Interviewer: The target is an ABM domain-containing protein from Actinomycetota: MLVVTRFVVEDPAGFPERAHAALGALAACPGYLRGSLGRAYDDPAHWTILTEWASVGAYRRALSNFDVKMHATPLLAQSLDEPSAFEELAVVAPGGELTVTASDRA

The starting binder is a nanobody: EVQLVESGGGLVQAGGSLRLSCAASGFKVFDYDSGWYRQAPGKQRVVVASIDYDGTTGYPDSVKGRFTISRDNAKNTVYLQMNSLKPEDTAVYYCAKNKKPFTFKKHWGQGTQVTVSS

The two are predicted to dock like this:
């Protein structure tokens, strides 16, 4: 499961530190696989936090986790108002085979 | 249309109690995670109580044992019982829900002022 949050950050002072705290709280949750803080090459005002989860259930429990509500949600609630949670429908590792999964939303 | 309307704020002496109400419309409170947040002047909005769709509650240590979140499905309302109030509890109190089931984005109420005098 994939979660992508995007931000427009006019003054980046303090933003990386808040993002590190948010990732730390998420990383402590069961079912967290990995996460990244990114900044756009072509527009330095744009940032992203990407996380990967073992299941939609794990992600939903993370949304309800109180440490996440204290340390991650204040930042993540400031993200752009757009869809952020996605099914993972196709995966391939370097040199690997494509794994395809049918959507359970259809 | 989703609406959240807070009420029950006011001025209270230290050690006193208040009960905040959050009347919800446009959705069922039982189907969403809900929370109470507060914002003191010059500070960030912080969570003071949460109740998940399955009824699980959470509180920060600063209010644990003093604040209780609850909900009433018949009235479609979320409550915050605040006991043993302290001057540091002075803030605007907001109720909130997740805008959609899978997002960190929130719908917020307008807020209700709580002032605790020493």
């Amino acid at each position: 499961m994939l979660v992508v949050t995007r931000f427009v950050v006019e003054d980046p002072a303090g933003f990386p530190e808040r993002a590190h705290a948010a990732l730390g709280a998420l990383a402590a949750c069961p079912g967290y696989l990995r996460g990244s803080l990114g900044r756009a090459y072509d527009d330095p005002a744009h940032w992203t936090i990407l996380t990967e989860w073992a299941s939609v259930g794990a992600y939903r429990r993370a949304l309800s986790n109180f440490d996440v509500k204290m340390h991650a949600t204040p930042l993540l609630a400031q993200s752009l108002d757009e869809p952020s949670a996605f099914e993972e429908l196709a995966v391939v590792a370097p040199g690997g085979e494509l794994t395809v999964t049918a959507s359970d939303r259809a | 249309e989703v609406q959240l309307v807070e009420s029950g704020g006011g001025l209270v002496q230290a050690g006193g109690s208040l009960r905040l109400s959050c009347a919800a419309s446009g959705f069922k409170v039982f189907d969403y995670d809900s929370g109470w947040y507060r914002q003191a002047p010059g500070k960030q909005r912080v969570v003071v109580a949460s109740i998940d769709y399955d009824g699980t509650t959470g509180y920060p240590d600063s209010v644990k044992g003093r604040f209780t979140i609850s909900r009433d499905n018949a009235k479609n309302t979320v409550y915050l019982q605040m006991n043993s109030l302290k001057p540091e509890d002075t803030a605007v109190y907001y109720c909130a829900k997740n805008k959609k089931p899978f997002t960190f984005k929130k719908h917020w109420g307008q807020g209700t002022q709580v002032t605790v005098s020493s």

Where does it sit?

Designer: On a largely helical surface and an adjoining loop. Numbering runs sequentially along each chain, without an antibody scheme. In the binder's CDR3, F102 lies against target V56 and R60, F104 sits among target Y59, L63, T73 and L76, and K99 and K105 reach target D81. Binder CDR2 and framework residues cover target F66 and K69. All structures and binding effects here are computed, not measured.

Interviewer: What comes of changing the binder's N to Q at position 98 and P to R at position 101?

Designer: The design is predicted to bind more tightly and becomes the parent, the base for further substitutions. In CDR3, Q98 grazes target L63, whereas N98 has no stable contact. R101 rests against target R60, which proline only brushes. Better packing may outweigh the like charges, but neither substitution is tested alone.

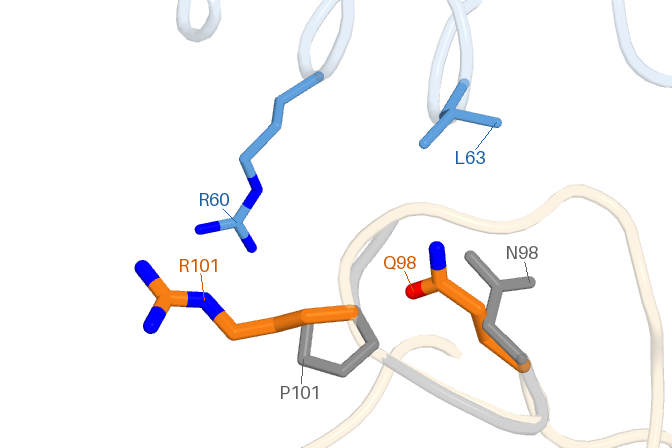
P to R at position 101 and N to Q at position 98, with old side chains gray, new ones orange and target R60 and L63 blue. Throughout, dashed lines are the polar contacts of just the one model drawn; the discussion ignores those that don't recur across predictions.

Interviewer: And D to Q at position 52?

Designer: Predicted binding is about the same, so the parent stays. This CDR2 residue trades a salt bridge with target K69 for a hydrogen bond to the target's S64 backbone. Binder D33 picks up a bridge to K69, which may compensate.

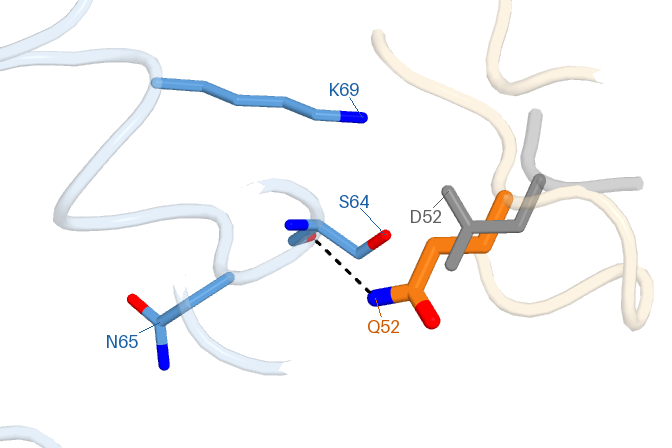
D to Q at position 52, near target S64 and K69.

Interviewer: What about F to L at position 104?

Designer: It is predicted to bind far more weakly and is dropped. The parent's ring nestles among target Y59, L63, V68, T73 and L76. Leucine gives no reliable pose, perhaps because it fills that mostly hydrophobic pocket poorly.

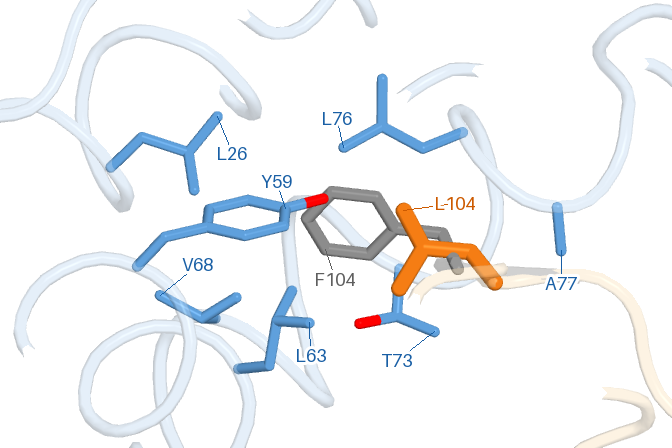
F to L at position 104, among target Y59, L63 and L76.

Interviewer: Suppose we combine R to G at position 101, F to D at 102, F to Y at 104 and K to H at 105.

Designer: That design is expected to bind far more weakly, so the parent stands. It cannot be placed with confidence. Both aromatic contacts in CDR3 change, as does the lysine that hydrogen-bonds to the target, so no single substitution takes the blame.

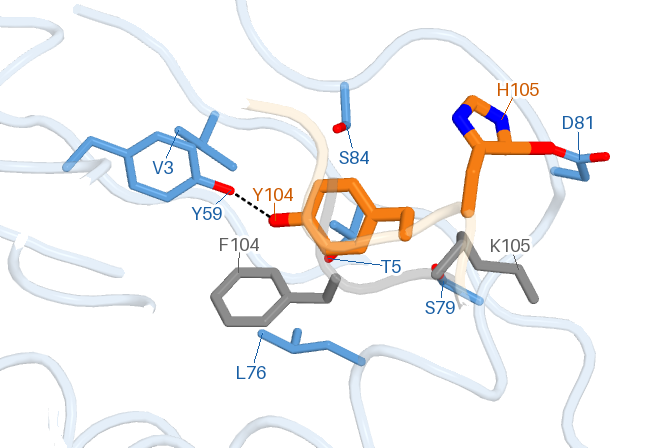
F to Y at position 104 and K to H at position 105, near target Y59, L76 and D81.

Interviewer: And K to Y at position 105, alone?

Designer: This is predicted to bind far more weakly and is set aside. Lysine hydrogen-bonds to the backbone of target A77 and S79, beside acidic D81. Tyrosine instead leans on target T73. Binder K106 takes up contacts with A77 and S79, apparently without making up the loss.

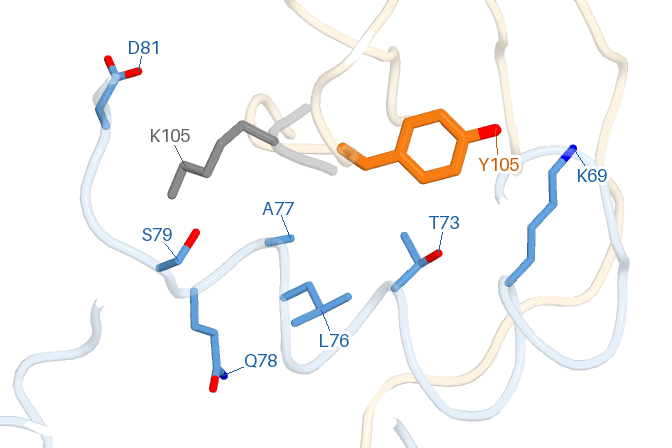
K to Y at position 105, near target T73, A77, S79 and D81.

Interviewer: How about Q to E at position 98, K to L at 99, F to L at 104 and K to E at 106?

Designer: The combination is predicted to bind far more weakly and is discarded. No dependable pose emerges. It removes the lysine that forms a salt bridge with target D81, although leucine at 104 already has a large effect by itself.

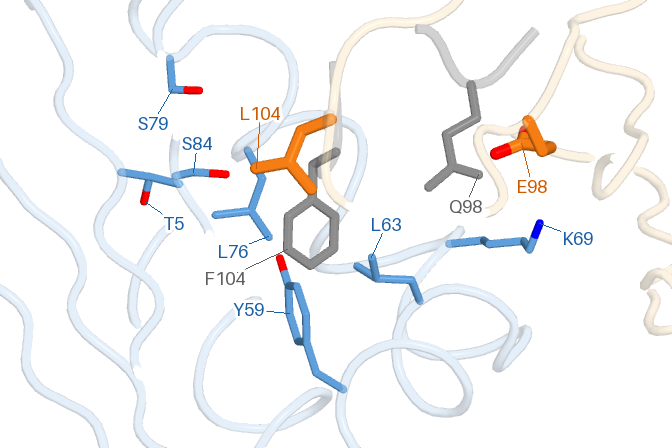
F to L at position 104 and Q to E at position 98, near target Y59, L63 and K69.

Interviewer: What does K to L at position 106 do?

Designer: The design is predicted to bind more tightly and is the new parent. At this CDR3 position, lysine only skims target T73 and A77, while leucine settles against A77, plausibly a better nonpolar match. Elsewhere, binder D33 gains salt bridges with target R60 and K69, which may contribute.

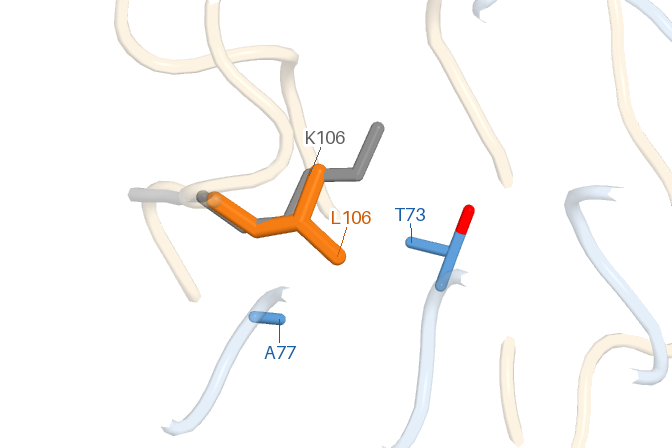
K to L at position 106, beside target T73 and A77.

Interviewer: And D to T at position 52?

Designer: Threonine is carried forward, as the design is predicted to bind more tightly. In this parent, D52 no longer bridges to target K69, and both side chains simply touch target S64. Binder F104 gains contact with target L26 while other contacts disappear, leaving the cause unclear.

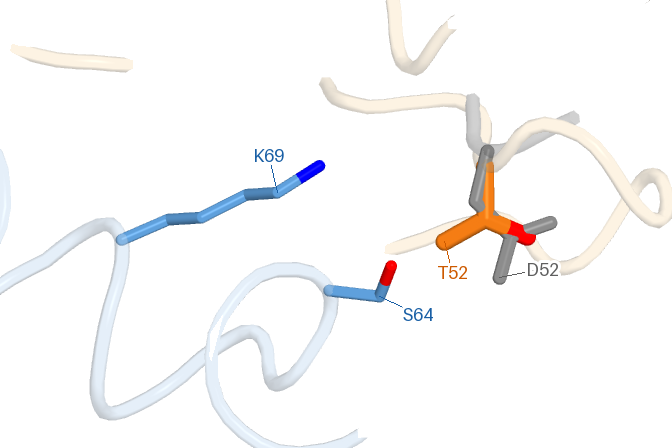
D to T at position 52, beside target S64 and K69.

Interviewer: What of Y to R at position 53 with L to E at position 106?

Designer: The pair is predicted to bind more weakly, and the parent remains. In CDR2, arginine puts a positive charge near target R60, which tyrosine only brushes. Glutamate, like leucine in this parent, grazes target T73. Repulsion or the lost nonpolar side chain could be responsible.

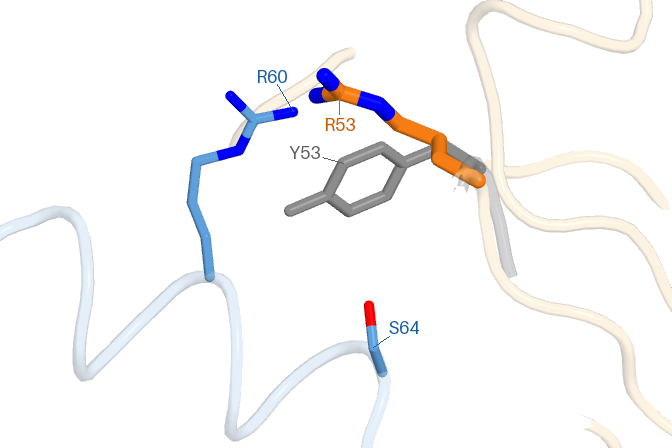
Y to R at position 53, near target R60 and S64.

Interviewer: And F to S at position 30?

Designer: Predicted binding is essentially unchanged, so F30 stays. Neither side chain at this CDR1 position makes a lasting contact with the target.

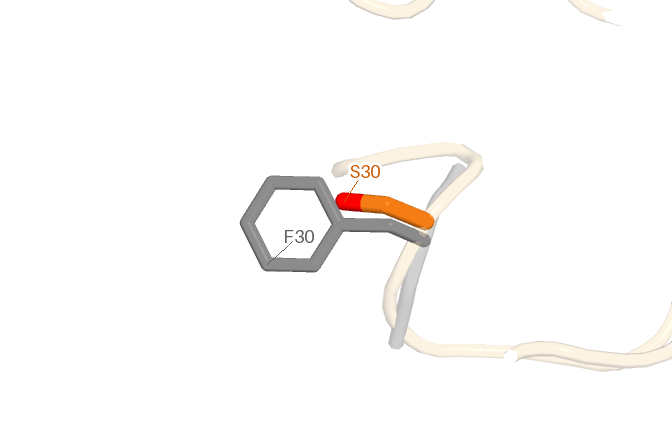
F to S at position 30, with no target residue close enough to draw.

Interviewer: Take D to E at position 33, S to Y at 50, Y to W at 53 and L to F at 106 together.

Designer: That design is expected to bind more weakly and is not kept. E33 retains the salt bridge to target K69 but loses the hydrogen bond to target S64. Y50 adds contact with target M70 and F106 with target A77, while W53 finds no steady partner. The pose shifts, and binder V47 and P60 leave target F66, suggesting too much combined bulk.

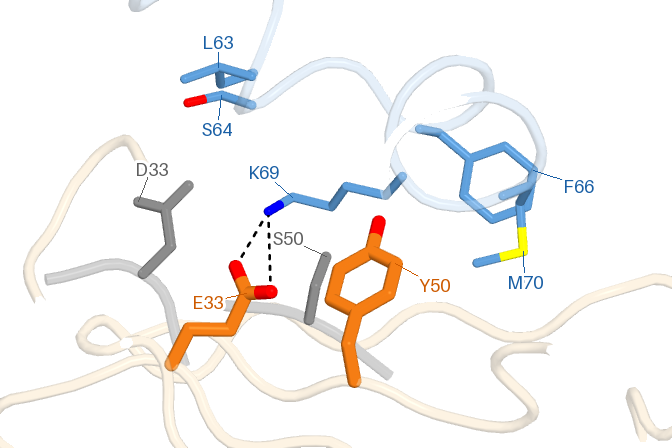
S to Y at position 50 and D to E at position 33, near target S64, F66 and K69.

Interviewer: What about K to T at position 28, S to T at 34, T to I at 57 and K to T at 100?

Designer: This design is predicted to bind more tightly and becomes the parent. None of these CDR residues steadily touches the target, before or after, so contacts do not explain it. Loop shape or reduced positive charge might matter.

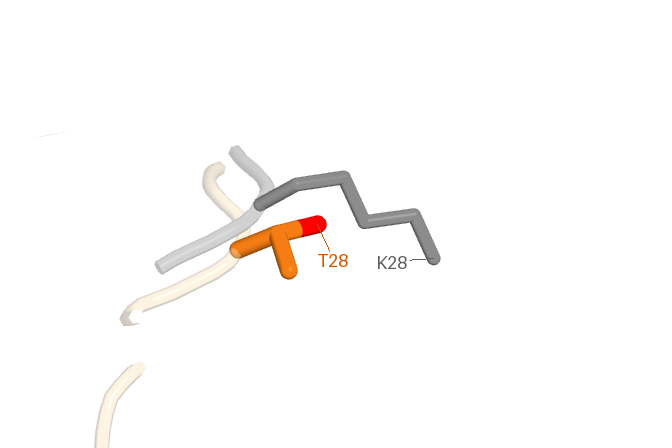
K to T at position 28, with no target residue within drawing range.

Interviewer: And T to S at position 103?

Designer: It is predicted to bind about as tightly, and threonine stays. Both residues lightly touch target Y59, L63 and S84 from CDR3, so the methyl group seems dispensable.

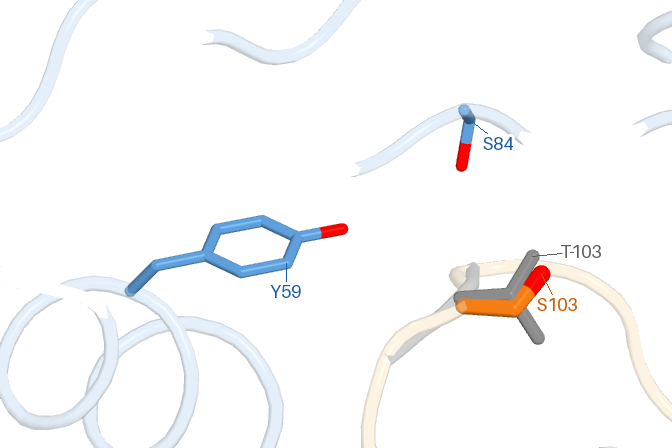
T to S at position 103, near target Y59 and S84.

Interviewer: How does D to Q at position 33 fare?

Designer: It is predicted to bind more weakly, so CDR1 keeps its aspartate. Glutamine hydrogen-bonds to target S64 and K69 but cannot reproduce aspartate's salt bridge with K69. The negative charge probably matters.

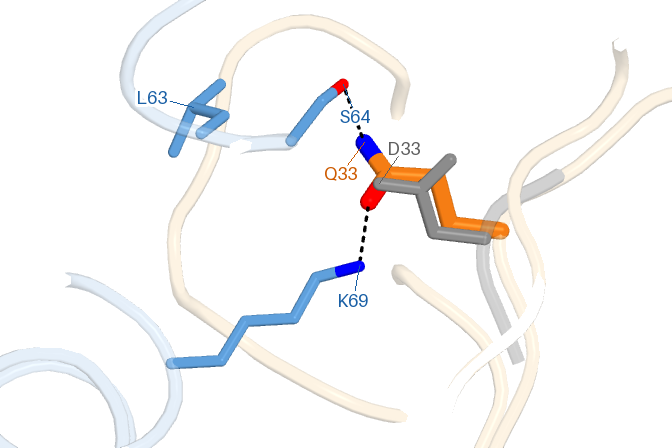
D to Q at position 33, beside target S64 and K69.

Interviewer: And F to Y at position 104, by itself?

Designer: The design is predicted to bind more weakly, and phenylalanine stays. Tyrosine keeps target L26, Y59, L63 and L76 and reaches T5, but loses V68 and T73. Its hydroxyl may force the ring to sit differently in the pocket.

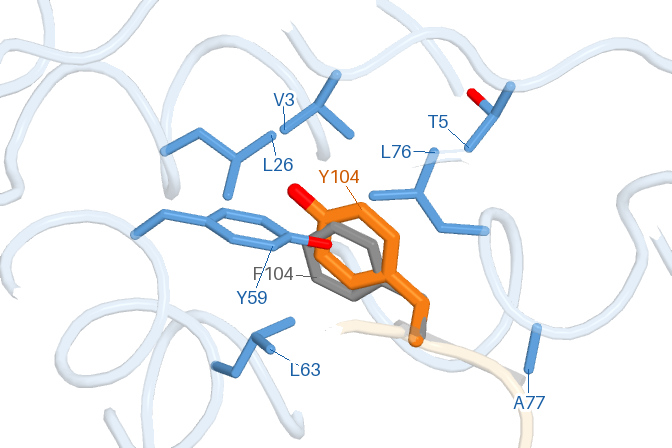
F to Y at position 104, among target T5, L26, Y59, L63 and L76.

Interviewer: What about T to L at position 103?

Designer: That is predicted to bind far more weakly and is rejected. Leucine still only grazes the target, but binder F104 shifts from target L26 and Y59 toward T5 and A77, and binder K99 loses its salt bridge to target D81. Since serine is tolerated, extra bulk or the missing hydroxyl may disturb the loop.

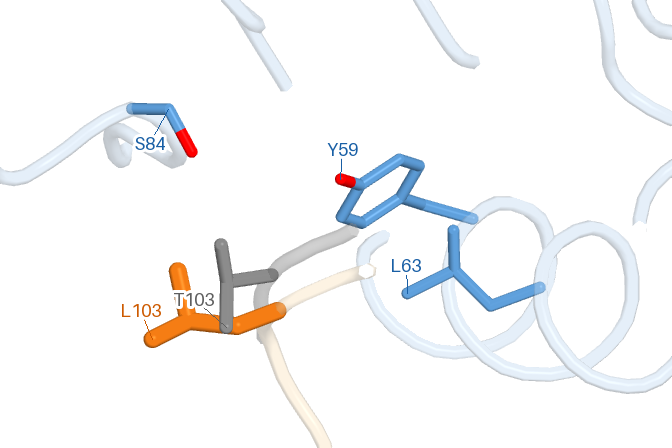
T to L at position 103, near target Y59, L63 and S84.

Interviewer: Which design is best overall?

Designer: The current parent, predicted to bind far more tightly than the start: EVQLVESGGGLVQAGGSLRLSCAASGFTVFDYDTGWYRQAPGKQRVVVASITYDGTIGYPDSVKGRFTISRDNAKNTVYLQMNSLKPEDTAVYYCAKQKTRFTFKLHWGQGTQVTVSS

It carries T28, T34, T52, I57, Q98, T100, R101 and L106.

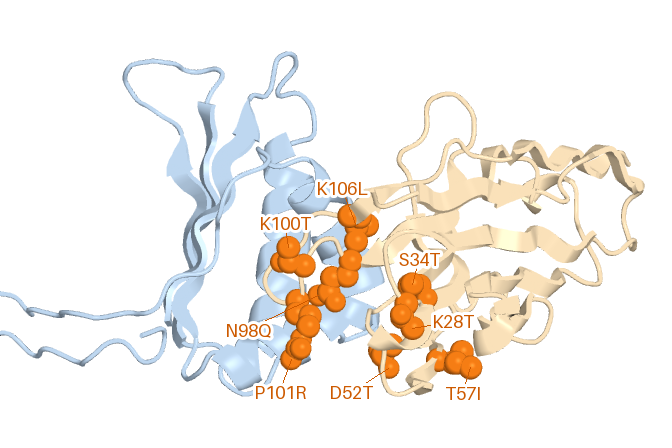
The final complex, with the target pale blue, the binder pale orange and side chains that differ from the start as orange spheres.

Interviewer: So what does this target want from a binder?

Designer: The predictions favor phenylalanine at 104 for the hydrophobic pocket, lysine at 105 for the backbone of target A77 and S79, and aspartate at 33 for target K69. They also favor leucine at 106, threonine at 52 and a small hydroxyl-bearing residue at 103.

Binder F102 against target V56 and R60, binder K99 beside target D81, and binder V47, S50 and P60 over target F66 also support the modelled interface, though none is tested alone. Avoid leucine or tyrosine at 104, tyrosine at 105, leucine at 103 and loss of the charge at 33. Less certainly, avoid arginine at 53 paired with glutamate at 106, or enlarging several interface residues at once.